Designing a nanobody against a DUF7079 protein

A tryptophan, the largest of the side chains, sits in a helix near the C-terminus of this target, a DUF7079 domain-containing protein from Pseudoalteromonas. Nearby in sequence are a leucine and a valine, and the rest of the site comes mostly from helices nearer the N-terminus. All structures and outcomes described here were predicted by computer, and none was measured.

The target sequence was: MRSASTDLDNRAPVWLALSELFLDTAVSDHYDAIARCCAHSPYSLNELAFILHYEVAPVLWRNLLSPAGHWSGFDEQWLISAVKAHVLSARTPLRRALLYLYSLCYRRYLHHHWQALAPRIKLWRQVQGNA

The starting nanobody was: EVQLQESGGGLVQAGGSLRLSCAASGSISSFPEAGWYRQAPGKQREVVAVINNEGKTAYVDSVKGRFTISRDNAKNTVYLQMNSLKPEDTAVYYCNVLKGRSWRDTEWGKGTLVTVSS

Modelled complex:
Amino acid sequence: MRSASTDLDNRAPVWLALSELFLDTAVSDHYDAIARCCAHSPYSLNELAFILHYEVAPVLWRNLLSPAGHWSGFDEQWLISAVKAHVLSARTPLRRALLYLYSLCYRRYLHHHWQALAPRIKLWRQVQGNA
Amino acid sequence: EVQLQESGGGLVQAGGSLRLSCAASGSISSFPEAGWYRQAPGKQREVVAVINNEGKTAYVDSVKGRFTISRDNAKNTVYLQMNSLKPEDTAVYYCNVLKGRSWRDTEWGKGTLVTVSS
């Protein structure tokens, strides 16, 4: 998978779409829009799962646990900057190991959503070219 | 503002056919991507068929060979031809369209009930 710093034009729309999974609303209503965006990306399903678990979730999981109010969406510029900074800081083997341990806190939550998203991504990809 | 109106739902016996229509209104002249979805009682809404602006289609396995999605770009209308209907196809059917370039710029219809009696 290409580095986020050299692939931001492809990566940022995916970050924004996946962030919708961390809103304080009925997230299931957002699955189809998220899947459509992810399907337009150049990333495989495995790469998209990685981006969700290790790039987006580490930034947004703690915000989900501390709701100060109702969220209708994350600020786009803030989100892109925060996820980019996180990815750059997680480049060492030690930071990657700590990130893996961190992911155990939210793995089950993400698995639930991923089971709904992955089939939708696959379906939309069939109309965007090679299945 | 785009509004969607589904039509063509109703009661039909198993083995029968229905044709659903989803007409977009308002100011938009085209839609890049569209799909038909359904929600059976007690279940989450699920995708049934999708179509892009070039006419390429894809279907979930449970409806392949029985359902056909199509679109008339001049009328901004999406169709779902449903043949060989089964009681398992009973649901409220919704259309969804992408109205512009932003992935969030989508619109849902109000839904049309399809009931397939055995």

Numbering is sequential along each chain and follows no antibody scheme. Each mutant was built on, and compared with, the best design so far, called the template.

At the start, the binder's V47, V50 and A58 lay against that tryptophan, the target's W124, or its neighbours L123 and V127. The binder's E33, in CDR1, paired with the target's R36, while CDR3 reached the target's A17, E20, A33 and C37.

The first mutant, K56→R/L98→V/R104→F, was predicted to match the template in binding. In CDR2, R56 kept the lysine's contact with the target's V127 and added G129. In CDR3, V98 touched the target's R36 as leucine had, and F104 traded a salt bridge with E20 for packing against A17, E20, A33 and I34. The binder's W103 moved toward the target's R36 and H40. Gains and losses may have cancelled, and the swaps were not kept.

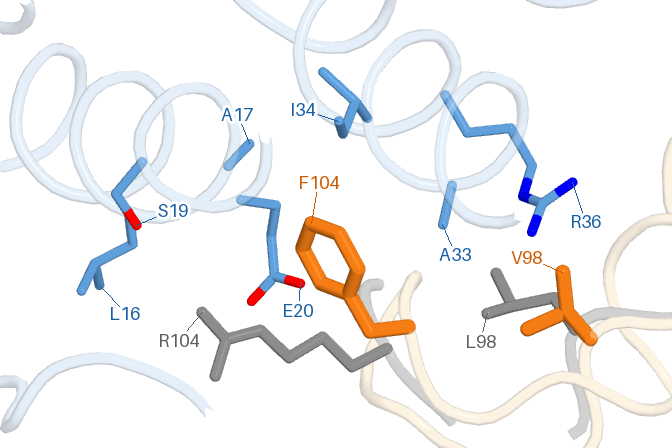
R104→F and L98→V near the target's A17, E20, A33, I34 and R36, with old side chains gray, new ones orange and target residues blue. Each close-up shows one of several predicted models, with close polar atoms joined by dashes; the text follows the consensus of the predictions, so the two can differ.

N52→D, in CDR2, was a probable impairment to binding. The asparagine had hydrogen-bonded to the backbone of the target's V127, whereas aspartate only rested against that residue. An amide can donate a hydrogen to a backbone carbonyl and a carboxylate cannot, which likely explains the loss. N52 stayed.

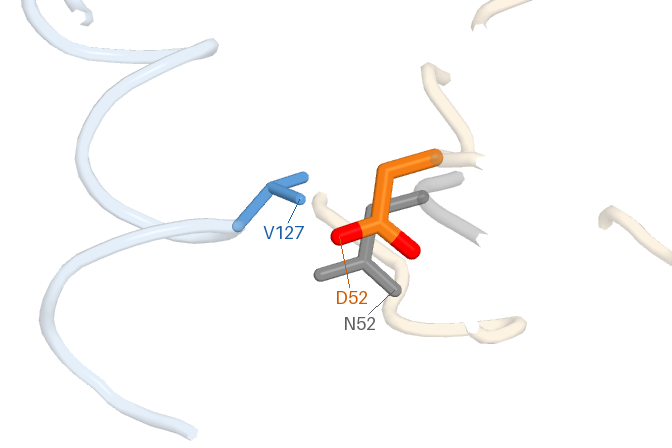
N52→D beside the target's V127.

E33→Y/K56→R/W103→L appeared beneficial to predicted binding. Position 33 gave up its salt bridge with the target's R36, but tyrosine kept the hydrogen bond to H40 and extended the packing from W124 to H40, V127 and Q128. Its ring plausibly suited this partly nonpolar surface. R56 reached the target's Q128 and G129 as well as V127, and the smaller L103 retained tryptophan's partners A17, E20, A33 and C37. Elsewhere, the binder's Y37 gained a hydrogen bond to the target's D32, and its N96 lost one to R36. No single swap could be credited, and all three entered the template.

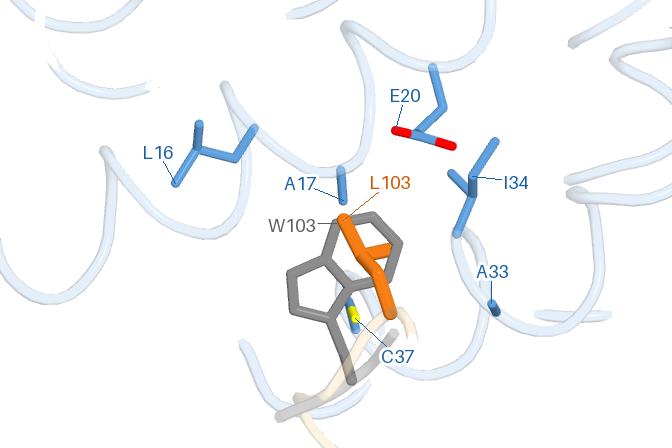
W103→L among the target's L16, A17, E20, A33, I34 and C37.

Against this new template, R101→S in CDR3 was probably an equally good binder. Serine still touched the target's H40, suggesting that the long, charged side chain was dispensable in this setting. The template kept its arginine.

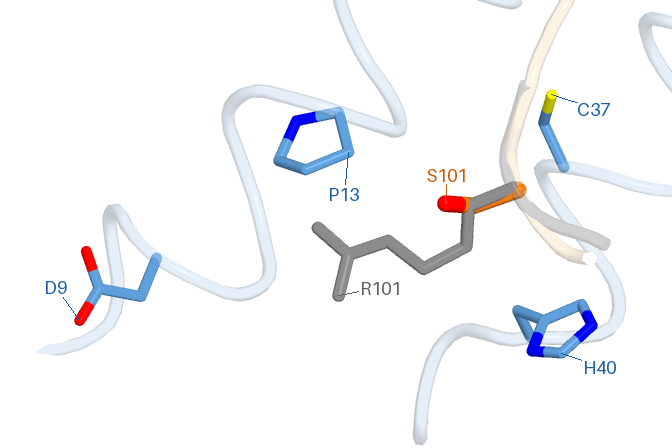
R101→S near the target's C37 and H40.

One would expect Y33→L/N52→Y/L103→F to bind far more weakly than the template. The mutant could not be placed on the target with confidence, so its contacts were unknown. It removed the side chains that had hydrogen-bonded to the target's H40 and V127, and it enlarged the CDR3 residue lying against A17 and C37. Any of these might have contributed, and none was kept.

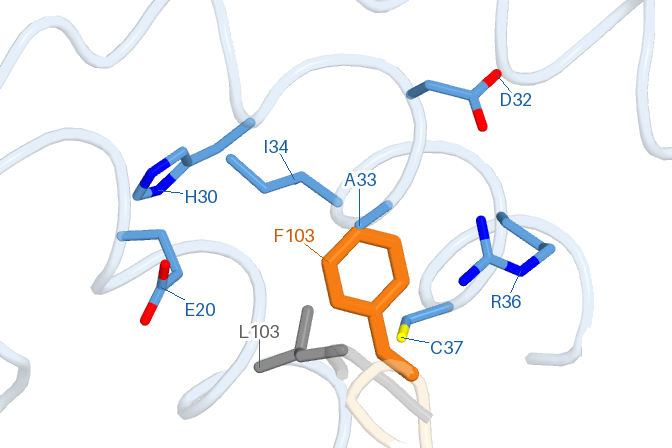
L103→F near the target's E20, A33, I34 and C37, with the mutant laid onto the template's pose.

With L98→S/L103→F/R104→I, the binder was predicted to grip the target more loosely. Its pose shifted. S98 hydrogen-bonded to the target's R36 in place of leucine's packing on R36 and W124. F103 left the leucine's patch for D29 and H30, and I104 found no lasting partner where arginine had paired with E20. The binder's Y33 also slipped off the target's V127 and Q128. Since tryptophan had once fitted at 103, bulk alone was an unlikely explanation. The template stood.

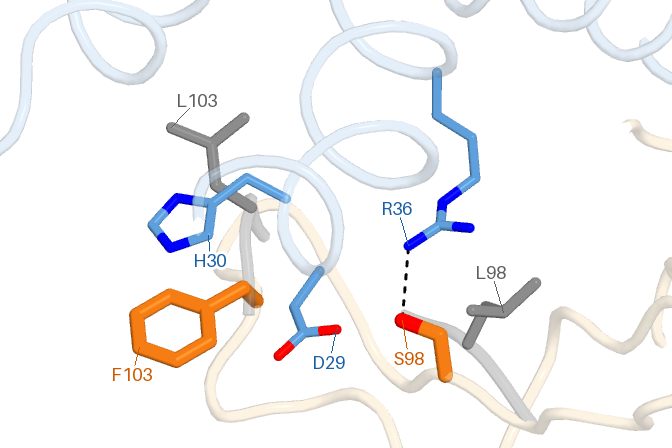
L103→F and L98→S near the target's D29, H30 and R36, with the template laid onto the new pose.

N52→Y/L98→I/L103→G fell far short of the template in predicted binding and was dropped. No reliable pose emerged. Glycine left no side chain to cover the target's A17, A33 and C37, isoleucine changed the shape facing R36 and W124, and tyrosine replaced the amide bonded to V127. Both unplaceable mutants carried N52→Y, which made it a suspect, but both also altered position 103.

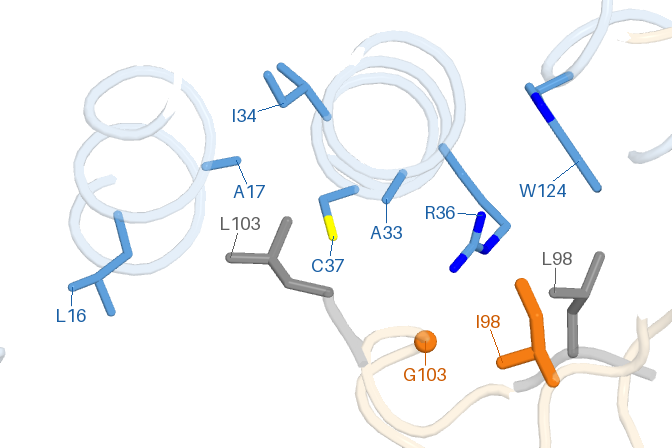
L103→G and L98→I near the target's A17, A33, R36, C37 and W124, with the mutant laid onto the template's pose.

Y59→L, in CDR2, was a probable wash for binding. Both side chains only grazed the target's L123, so there was presumably little to gain or lose. The tyrosine remained.

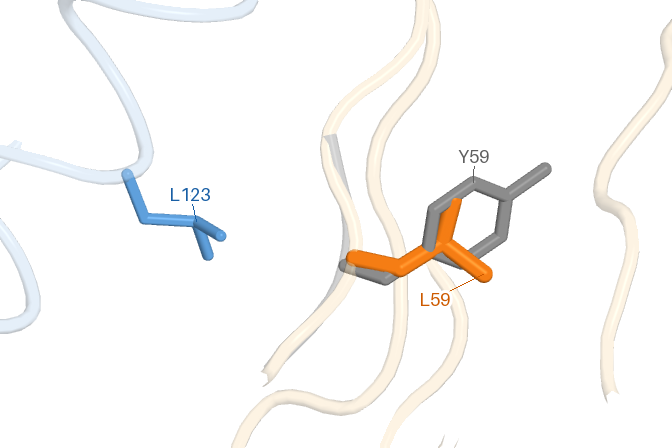
Y59→L near the target's L123.

Y33→F/L98→G/G100→L appeared detrimental to predicted binding. F33 still packed on the target's W124, V127 and Q128 and added R36, but without a hydroxyl it lost the hydrogen bond to H40. G98 abandoned W124 and scarcely reached R36, while L100 pressed against H40, which glycine had only skimmed. The backbone of the binder's S102 also lost its hydrogen bond to the target's R36. New contacts elsewhere apparently failed to compensate, and the swaps were discarded.

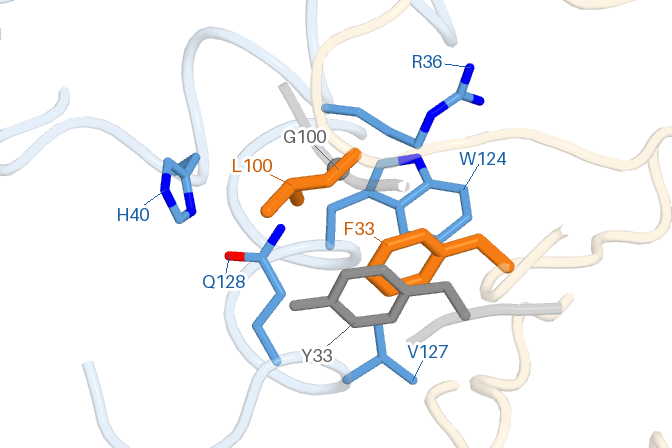
Y33→F and G100→L near the target's R36, H40, W124, V127 and Q128.

Y59→S probably bound as well as the template. Serine, too, hardly met the target's L123. With aromatic, aliphatic and small polar residues faring alike, this position seemed peripheral, and it was left unchanged.

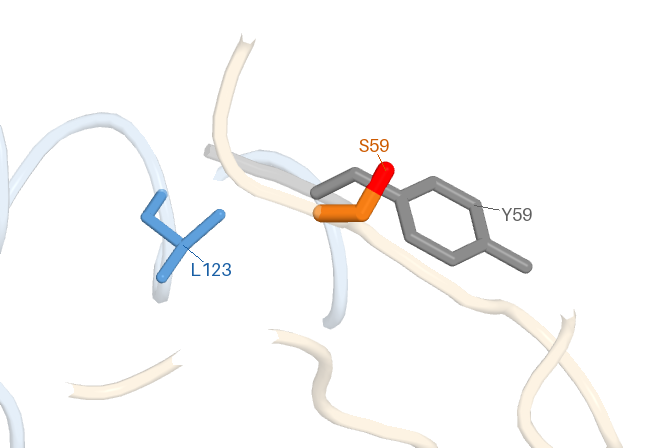
Y59→S near the target's L123.

One would expect V50→I, in CDR2, to bind just as tightly as the template. Isoleucine lay against the same target residues as valine, namely L123, W124 and V127. This hydrophobic patch seemed to accept an extra carbon without rewarding it, and valine stayed.

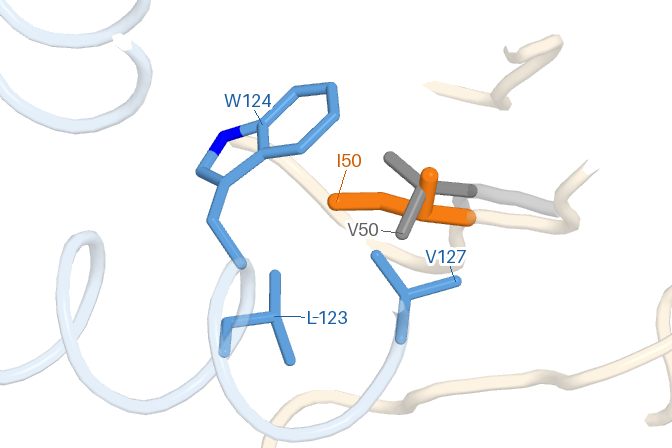
V50→I against the target's L123, W124 and V127.

With I51→W, also in CDR2, the modelled grip on the target loosened. Old and new side chains alike only brushed the target's V127, so the contacts did not explain the result. The large ring may have disturbed the binder's own packing between V50 and N52. Isoleucine was retained.

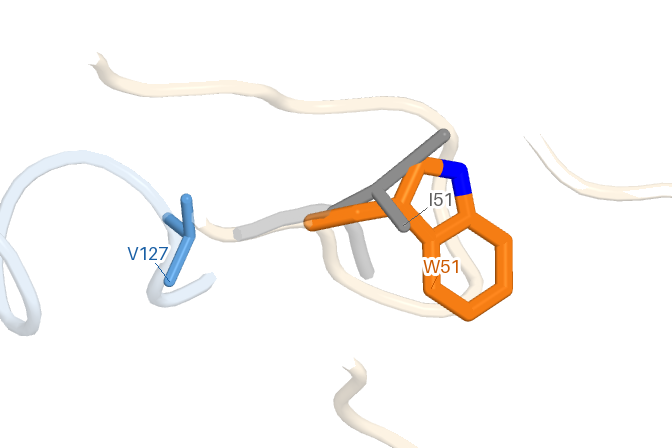
I51→W near the target's V127.

L98→V, made alone, outperformed the template in predicted binding. Valine kept the contact with the target's R36 but no longer reached W124. The binder's Y33 now packed on R36 and hydrogen-bonded to Q128, and its V47 met the target's D32, although its Y37 lost the hydrogen bond there. The shorter side chain may have let the tyrosine settle better. The first mutant had carried this swap without net gain, but with other swaps and with glutamate at 33. V98 joined the template.

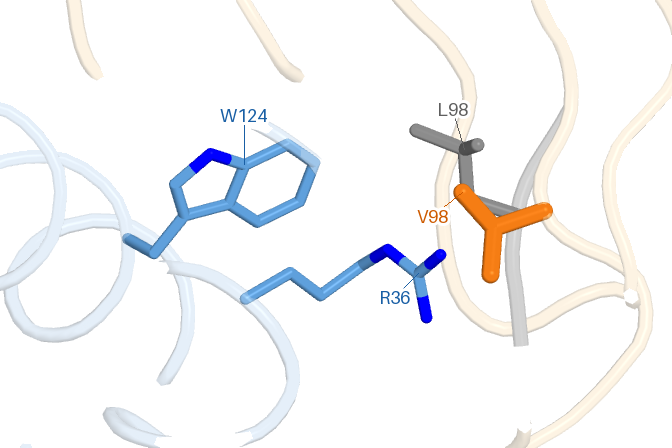
L98→V near the target's R36 and W124.

R104→F was a probable wash for binding. In this template the arginine no longer held a consistent target contact, so there was no stable salt bridge to lose. Phenylalanine lay against the target's E20 and H30 without evident benefit and was not adopted.

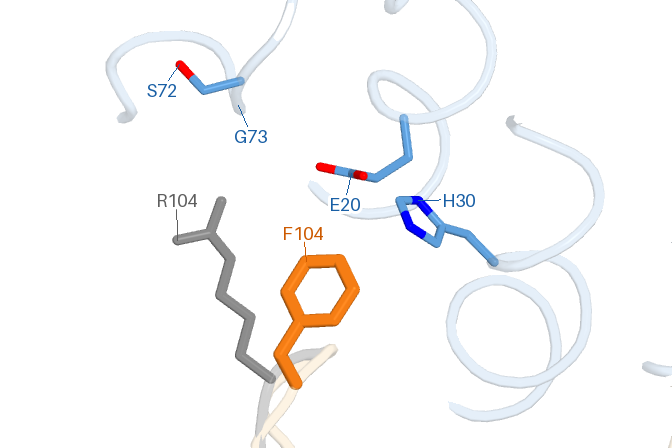
R104→F near the target's E20 and H30.

G55→D/V98→L/R101→S appeared detrimental to predicted binding. Position 55, in CDR2, stayed clear of the target with either residue. L98 regained the target's W124, but the binder's Y33 lost R36 and its L103 lost A33 and I34. S101 gave up a hydrogen bond that arginine made to the target's H40 in this template. The result agreed with a preference for valine at 98, though the other swaps may have shared the cost. The template was unchanged.

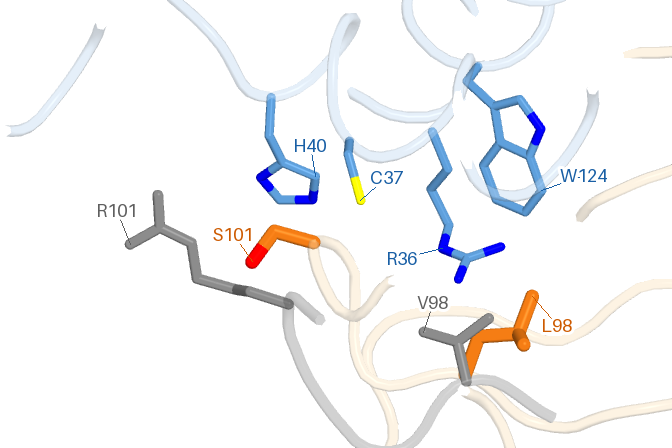
R101→S and V98→L near the target's R36, C37, H40 and W124.

The best design overall carried E33→Y/K56→R/L98→V/W103→L. It was predicted to bind far better than the start, with a confidently modelled interface.

Its sequence was: EVQLQESGGGLVQAGGSLRLSCAASGSISSFPYAGWYRQAPGKQREVVAVINNEGRTAYVDSVKGRFTISRDNAKNTVYLQMNSLKPEDTAVYYCNVVKGRSLRDTEWGKGTLVTVSS

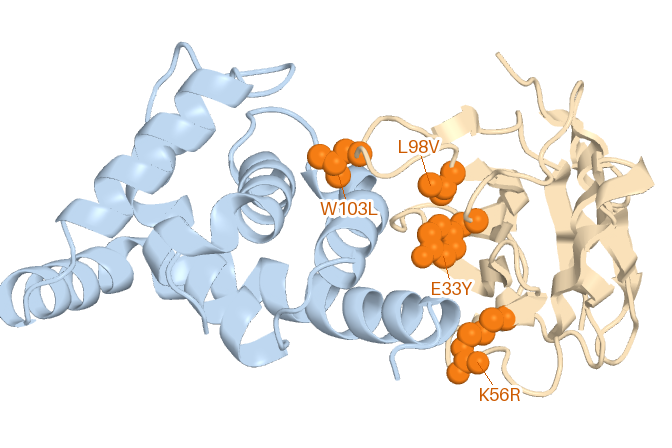
The final complex, with the target pale blue, the binder pale orange and the side chains that differ from the start as orange spheres.

The predictions favored a binder that covered two neighbouring surfaces. On the target's L123, W124 and V127, they favored compact nonpolar side chains, as in the binder's V47, V50 (or isoleucine) and A58, edged by R56 and by N52 with its hydrogen bond to the target's backbone. The binder's Y33 bridged to the other surface, its ring spanning the target's W124 and R36 and its side chain bonding to Q128.

On that second surface, the binder's V98 and the backbone of S102 held the target's R36, R101 met H40, and L103 covered A17, E20, A33, I34 and C37. The binder's positions 59 and 104 tolerated the single swaps tried. The predictions argued against aspartate at 52, tryptophan at 51 and leucine at 98 alongside Y33. Less certainly, because these came only in combinations, they discouraged tyrosine at 52, glycine or serine at 98, glycine or phenylalanine at 103, and giving up the tyrosine at 33.